# Mutating a nanobody against a bacterial CbbQ/NirQ/NorQ/GpvN family protein

The starting design was a nanobody with no settled position on its target, a bacterial protein assigned to the CbbQ/NirQ/NorQ/GpvN family. All structures and binding changes here are a model's predictions, not measurements.

Target sequence: MTKEFATAFAQRWVESWNAHDLEKTLSFYSEDFIIETPMALLLYPQSGGTVVGKSEVSKYWAIGLKKNPHLRFELLDVLVGVNSLGIHLFNASSNKKSIELMCFNSDMKVHKSIAIYAE

Starting nanobody: EVQLVESGGGLVQAGGSLRLFCAASGFTLSDSTNAWLRQAPGKRREWVALIESDGSTYYAKSVKDRFTISRDNAKNTVSLQMNSLKPEDTAIYFCAKFELVGYSVRTSWGQGTQVTVSS

Predicted complex (target, then binder):
């Protein structure tokens, strides 16, 4: 994928999270979406840290938005792969950095992601 | 400083039992989410069992009804009772702590204890 597409995608993704717009955020993802994240061990422990399917991810993210009503991301950088990208983020509400790795399917929807958190 | 130290690993015959212990220093275990994970040679680290601060427990499907996670608040330890052990349970077992810190995740790991199940 191009740097231009990846940058525009990352900006739209950050904007949707900062608007706390769960429906818009979920629109970037496929129905079979899977996310691996240590946050799900805390907020959705029945997942075992891997949330499978857009319906389950919607429930998990709703809990996350409720627990973090001041969530605000700043985009630090975008790294580009063949059918993947990495979003380097600063979370202004926690003063911590994180990485969101995303893999795209043939419909250019995210079907797999991995969240990685700084200390 | 937070430290987690696992013990109780060893060699056991298939069908046997072991009890693993995780001792914590520098924090109170009952105030956090604690988990056991394992990693077999050449495999990804996988979740095994989890206990929340409120005492709720969760298990991976592969170990449900064979393994029991528990916490002893007086001793500040988390344990994993492993029954009906199988060769596929052979792995390094890690104790972990997961904390929500300013709407981010902090993970603390022990060094691991080896469990080997012979057929």
């Amino acid at each position: 994928m191009t740097k231009e597409f990846a940058t525009a995608f990352a900006q739209r993704w950050v904007e949707s999270w900062n608007a706390h717009d769960l429906e818009k955020t979920l629109s970037f993802y496929s129905e079979d979406f899977i996310i691996e994240t240590p946050m799900a061990l805390l907020l959705y422990p029945q997942s075992g840290g891997t949330v499978v399917g857009k319906s389950e991810v919607s429930k998990y993210w709703a809990i996350g938005l409720k627990k973090n009503p001041h969530l605000r991301f700043e985009l630090l950088d975008v790294l580009v792969g063949v059918n993947s990208l990495g979003i380097h983020l600063f979370n202004a509400s926690s003063n911590k950095k994180s990485i969101e790795l995303m893999c795209f399917n043939s419909d250019m929807k995210v079907h797999k992601s991995i969240a990685i958190y700084a200390e | 400083e937070v430290q987690l130290v696992e013990s109780g690993g060893g060699l056991v015959q298939a069908g046997g039992s072991l009890r693993l212990f995780c001792a914590a220093s520098g924090f109170t275990l009952s105030d956090s989410t604690n988990a056991w994970l394992r990693q077999a040679p050449g495999k990804r680290r996988e979740w095994v069992a989890l206990i929340e601060s409120d005492g709720s427990t969760y298990y991976a499907k592969s170990v449900k009804d064979r393994f029991t996670i528990s916490r002893d608040n007086a001793k500040n330890t988390v344990s994993l009772q492993m029954n009906s052990l199988k060769p596929e349970d052979t792995a390094i077992y890690f104790c972990a702590k997961f904390e929500l810190v300013g709407y981010s995740v902090r993970t603390s790991w022990g060094q691991g204890t080896q469990v080997t199940v012979s057929s």

Residues are numbered sequentially along each chain, not by an antibody scheme. Each mutant was made from, and compared with, the best design so far, called the working design.

## E52Q and F98R

The first mutant neutralized Glu52 in the nanobody's second binding loop, CDR2, and replaced Phe98 in the third, CDR3, with a positive arginine. Predicted affinity was lower. Neither design could be placed reliably, so contacts cannot explain why.

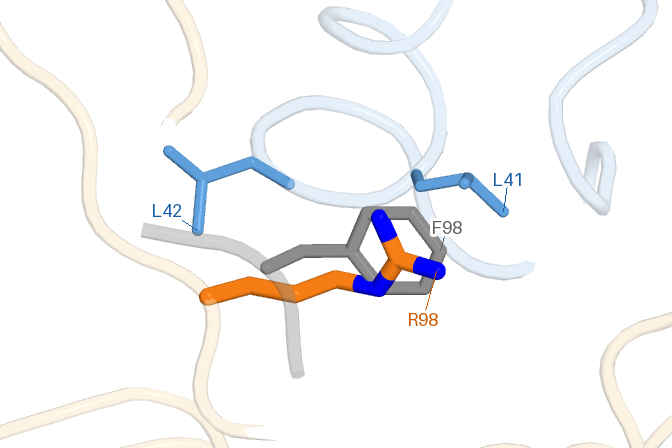
F98R near target Leu41 and Leu42, with the old side chain in gray, the new one in orange and target residues in blue. Here and below, any dashes link polar atoms that lie close in one sampled model; the text follows the consensus of the predictions, so the two can differ.

## L100D

Changing Leu100 in CDR3 to aspartate was predicted to be harmful. The mutation traded a hydrophobic side chain for a short acidic one, and the nanobody's position remained uncertain.

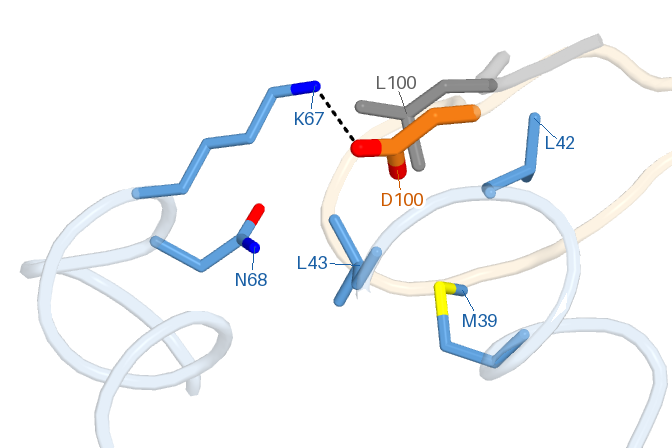
L100D with target Met39, Leu42, Lys67 and Asn68.

## T33L and Y58D

With leucine for Thr33 in CDR1 and aspartate for Tyr58 in CDR2, the modelled interaction got weaker. One loop gained hydrophobic bulk while the other lost an aromatic ring, but their effects cannot be separated.

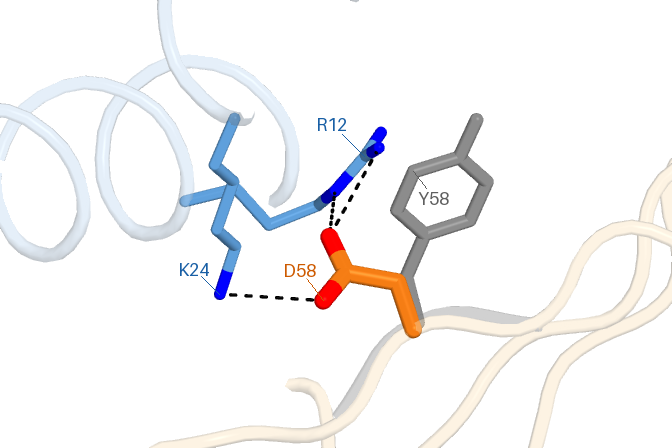
Y58D with target Arg12 and Lys24, the old binder overlaid on the new pose.

## Y103L

Replacing Tyr103 in CDR3 with leucine lowered predicted affinity. Leucine lacks tyrosine's broad ring and hydroxyl, either of which may have mattered, though there was no dependable pose to check.

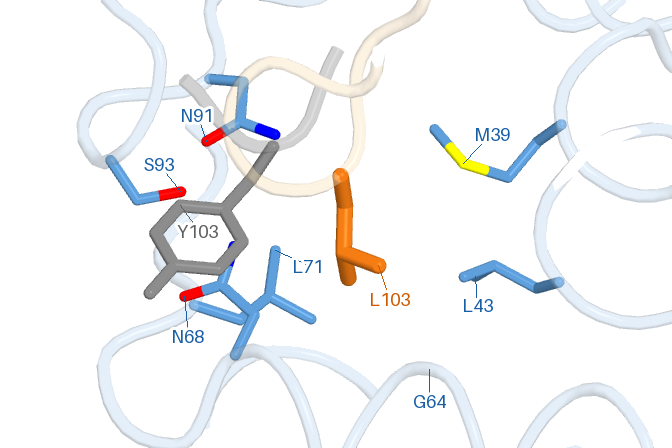
Y103L among target Met39, Gly64, Asn68, Leu71 and Asn91.

## Y58F and S104D

This mutant removed the hydroxyl from Tyr58 in CDR2 and gave CDR3 an aspartate in place of Ser104. The pair was predicted to be harmful. No clear binding arrangement emerged to suggest a cause.

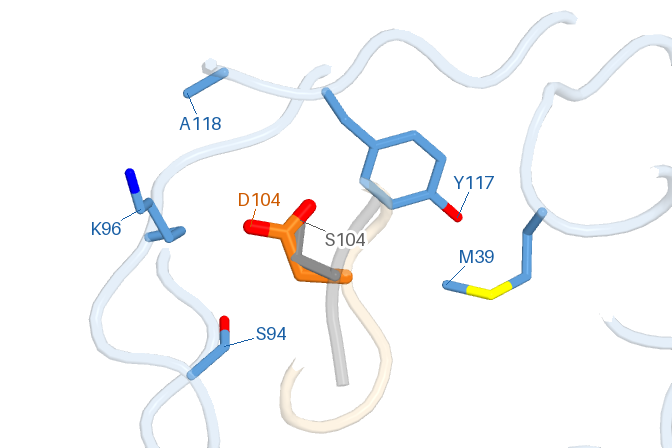
S104D beside target Ser94, Lys96, Tyr117 and Ala118.

## G102D

Putting aspartate at Gly102 in CDR3 weakened the modelled interaction. Glycine allows backbone shapes that other residues resist, so a side chain may have restricted the loop, although the structures were too uncertain to tell.

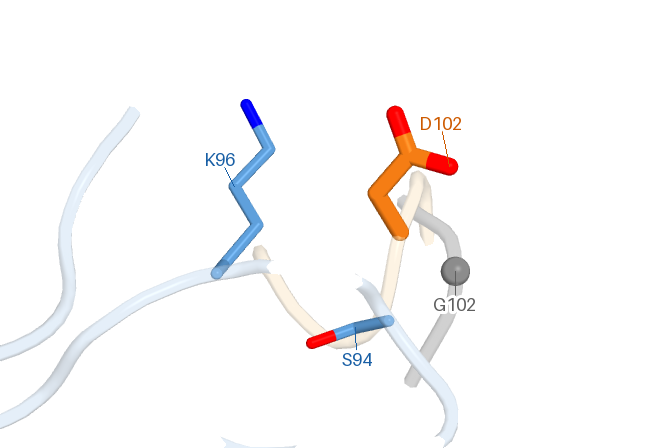
G102D near target Ser94 and Lys96.

## L100F and S104R

Two CDR3 residues grew, Leu100 to phenylalanine and Ser104 to arginine, and predicted affinity fell. The added ring and positive charge left the nanobody without a well-defined site.

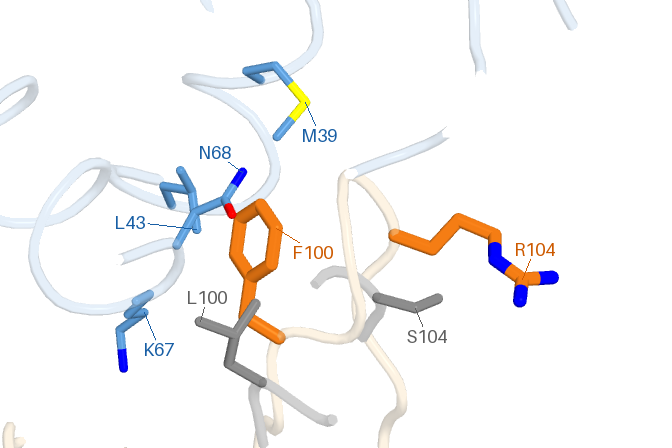
L100F and S104R with target Met39, Leu43, Lys67 and Asn68, the old binder superimposed on the new pose.

## L50Y and V105E

Tyrosine replaced Leu50 in CDR2 and glutamate replaced Val105 in CDR3, a combination predicted to be harmful. Both mutations made a hydrophobic position larger and more polar, but no trustworthy contacts link either to the loss.

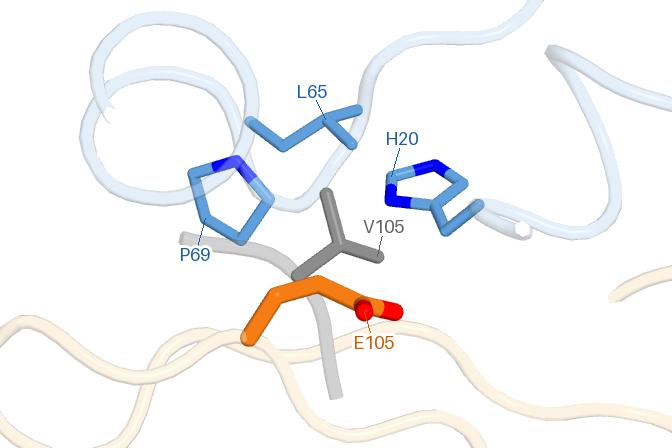
V105E with target His20, Leu65 and Pro69, the old binder overlaid on the new pose.

## T107L

Swapping Thr107 in CDR3 for leucine gave a weaker modelled interaction. Exchanging a small polar side chain for a greasy one did not settle the pose, and the starting sequence remained the working design.

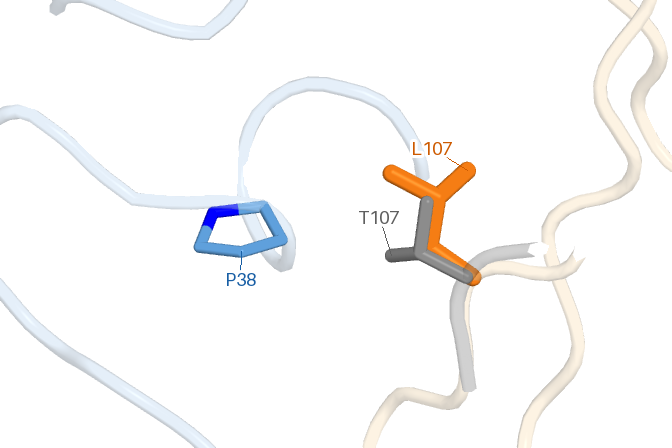
T107L next to target Pro38.

## S104H

When Ser104 in CDR3 became histidine, predicted affinity was much higher. The nanobody now had a credible position on the target. Its His104 rested against target Ser94, Lys96, Tyr117 and Ala118, and formed a hydrogen bond with the backbone of Ala118.

Histidine offers a flat ring for packing and nitrogens that can hydrogen bond farther out than serine's hydroxyl. That combination plausibly anchored the loop on this partly polar patch. S104H was carried forward into the working design.

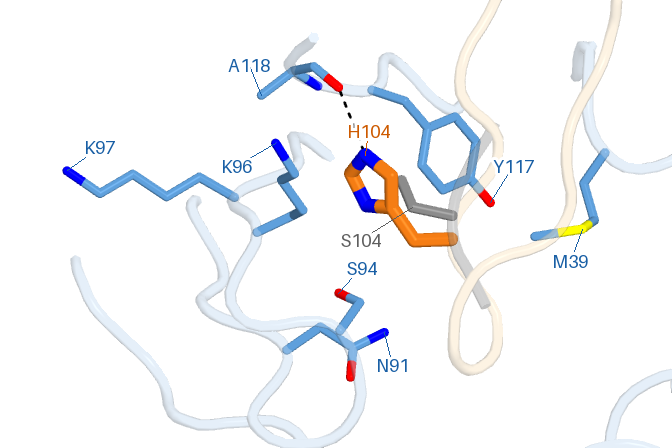
S104H among target Ser94, Lys96, Tyr117 and Ala118.

## E99A and L100F

Trimming Glu99 to alanine while changing Leu100 to phenylalanine, both in CDR3, was predicted to be very harmful. In the working design, Glu99 only grazed target Leu42, whereas Leu100 lay against target Met39 and Leu42. The mutant lost its defined pose. A rigid ring may have fitted poorly there, but the lost glutamate could also be responsible.

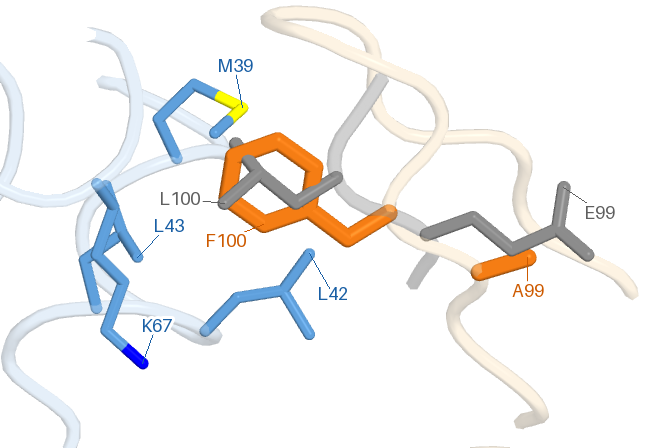
L100F and E99A with target Met39, Leu42, Leu43 and Lys67.

## L100F and Y103F

With phenylalanine at both Leu100 and Tyr103 in CDR3, the modelled interaction got much weaker. Tyr103 had nestled among target Met39, Gly64, Asn68 and Leu71, its backbone hydrogen bonded to target Asn91. Phenylalanine could in principle keep that bond, so the missing hydroxyl or the extra bulk at position 100 seems a likelier reason why the pose became unreliable.

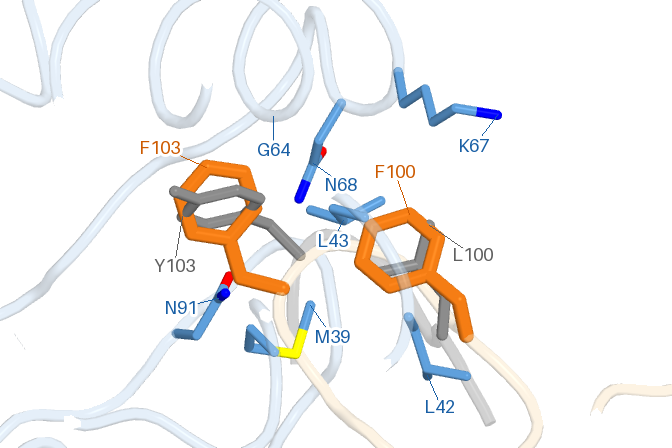
Y103F and L100F with target Met39, Leu42, Gly64, Asn68 and Asn91.

## H104W and R106H

This CDR3 mutant changed His104 to tryptophan and Arg106 to histidine, and predicted affinity dropped sharply. Arg106 had merely brushed target Glu119, while His104 had been held against target Tyr117, Ala118 and nearby residues. The mutant could not be placed with confidence. Tryptophan may have been too large for the site, though it was not tested alone.

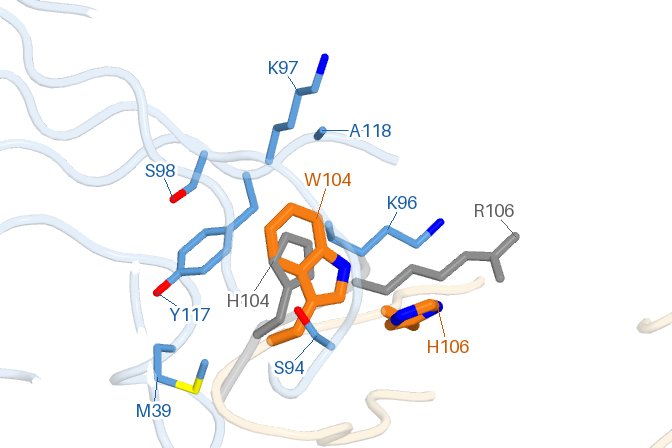
H104W and R106H near target Ser94, Lys96, Tyr117 and Ala118.

## G102L

Leucine in place of Gly102 in CDR3 was predicted to be strongly harmful. The glycine backbone had hydrogen bonded to target Asn91 and Ser93, and the mutant had no clear pose. Together with the earlier aspartate result, this suggests that the loop needs glycine's flexibility or has little room for a side chain here.

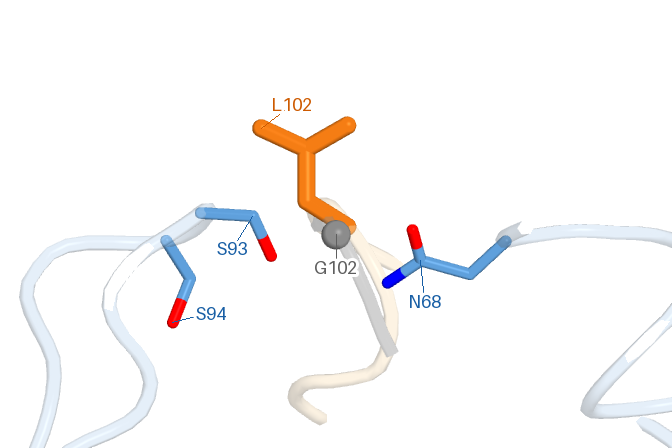
G102L beside target Asn68, Ser93 and Ser94.

## T107S

Changing Thr107 in CDR3 to serine was predicted to be harmless, leaving affinity about the same. A glancing contact with target Pro38 gave way to one with target Glu119, and nanobody Arg106 settled against that same glutamate. Threonine's methyl group apparently contributed little. With no clear gain, the mutation was not kept.

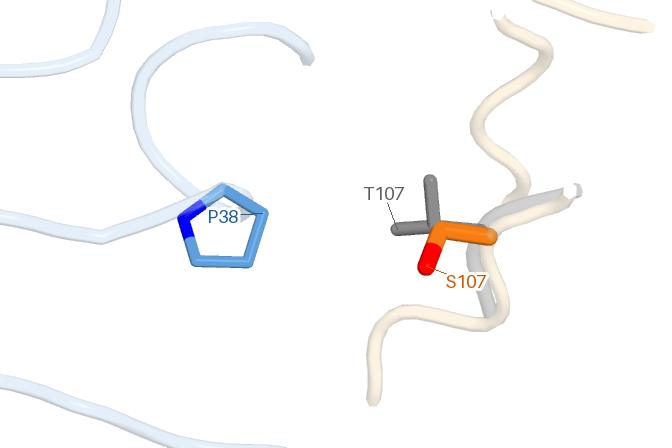
T107S next to target Pro38.

## H104D

Turning His104 in CDR3 into aspartate made the modelled interaction far weaker. Histidine's contacts with target Ser94, Lys96, Tyr117 and Ala118 gave way to an uncertain pose. An acid might seem a natural partner for that lysine, but the ring's shape and hydrogen bonding appear to have mattered more than an opposite charge.

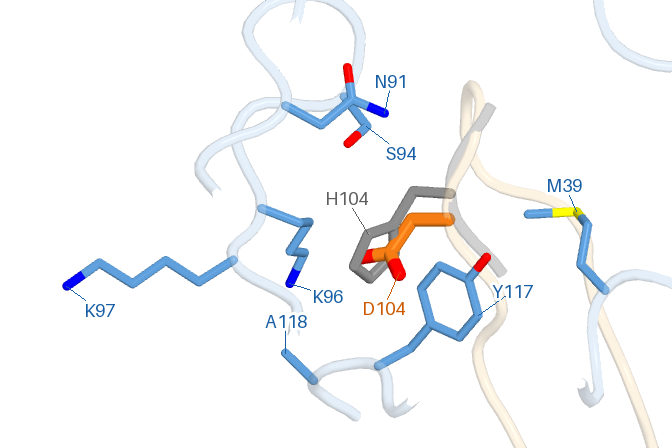
H104D among target Ser94, Lys96, Lys97, Tyr117 and Ala118.

## Y58W

With tryptophan replacing Tyr58 in CDR2, predicted affinity was much lower. The tyrosine had leaned on target Pro45, a common pairing of an aromatic ring with proline. Tryptophan can make such contacts too, yet the nanobody's placement became doubtful. The larger ring may have fitted badly, but the contacts do not establish that.

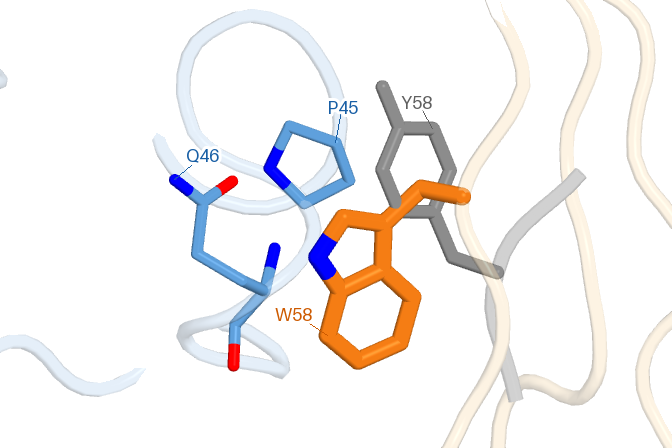
Y58W near target Pro45 and Gln46.

## E99Y

Substituting tyrosine for Glu99 in CDR3 was predicted to be very harmful. The glutamate's marginal contact with target Leu42 does not explain why the mutant lost its well-defined pose. Glu99 may instead have supported the loop's shape, which would also fit the earlier mutant containing E99A.

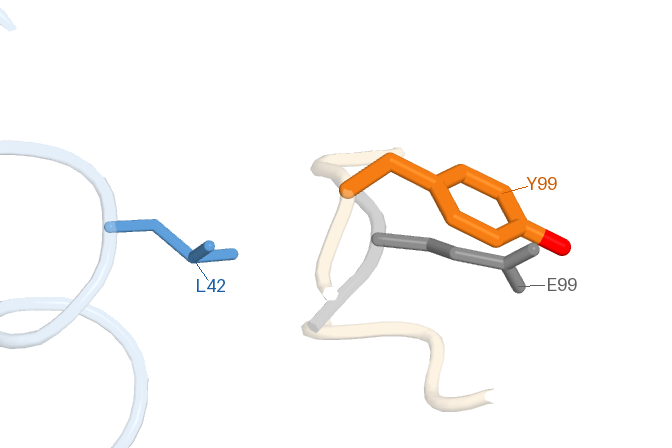
E99Y beside target Leu42.

## E52R and L100E

Arginine replaced Glu52 in CDR2, glutamate replaced Leu100 in CDR3, and the modelled interaction got stronger. Position 52 only skimmed target Leu42 and Pro45, both before and after. Glu100 kept leucine's packing against target Met39 and Leu42, while adding a salt bridge to target Lys67 and a hydrogen bond to target Asn68. Nanobody Tyr103 also gained contact with target Phe73.

Glutamate's two methylene groups can cover hydrophobic surface while its charged tip reaches polar partners. The aspartate tried earlier may have been too short, although that mutant also lacked His104. The contacts point toward L100E, but neither mutation was tested alone, and both were kept.

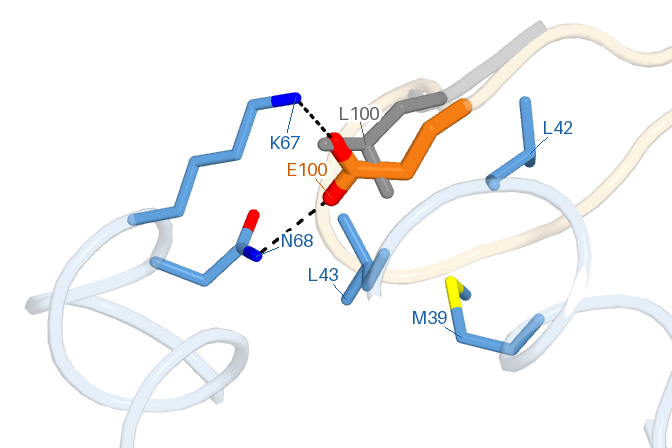
L100E with target Met39, Leu42, Lys67 and Asn68.

## E52R, L100E and S104H together

The best design carried these three mutations. Its predicted affinity was much higher than that of the start, though the modelled interface was only moderately confident.

Final nanobody: EVQLVESGGGLVQAGGSLRLFCAASGFTLSDSTNAWLRQAPGKRREWVALIRSDGSTYYAKSVKDRFTISRDNAKNTVSLQMNSLKPEDTAIYFCAKFEEVGYHVRTSWGQGTQVTVSS

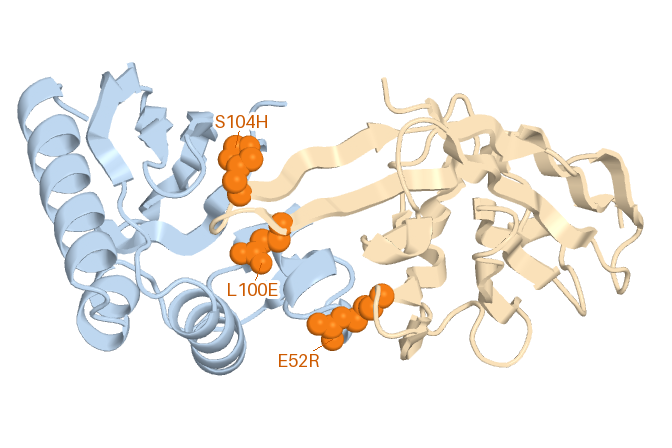
The whole complex, with the target in pale blue, the nanobody in pale orange and the side chains from E52R, L100E and S104H as orange spheres.

## What this target wants from a binder

The predictions favor an interface carried mainly by CDR3. The clearest preference is for histidine at binder position 104, where a compact, polar ring meets target Tyr117 and bonds to the backbone of Ala118. Glycine suits position 102, whose backbone bonds to target Asn91 and Ser93. Tyrosine at 103 fills a largely hydrophobic site that includes target Trp17, Met39, Leu43, Leu71 and Phe73. Glutamate at 100, favored in combination with Arg52, reaches across target Met39 and Leu42 to Lys67 and Asn68.

Around that core, binder Thr33, Trp47, Leu50, Tyr58, Phe98 and Val105 cover the target's hydrophobic stretch from Pro38 to Pro45, and framework Arg44 forms a salt bridge with target Glu36. These roles rest mostly on the modelled structure, since only Tyr58 was mutated alone.

The predictions argue against adding a side chain at binder position 102, or placing aspartate at 104, tryptophan at 58 or tyrosine at 99. Phenylalanine at 100 and tryptophan at 104 also look unpromising, though they appeared only in double mutants. Extra hydrophobic bulk brought no predicted gain, whereas both improvements included a side chain that combined close packing with a specific polar bond.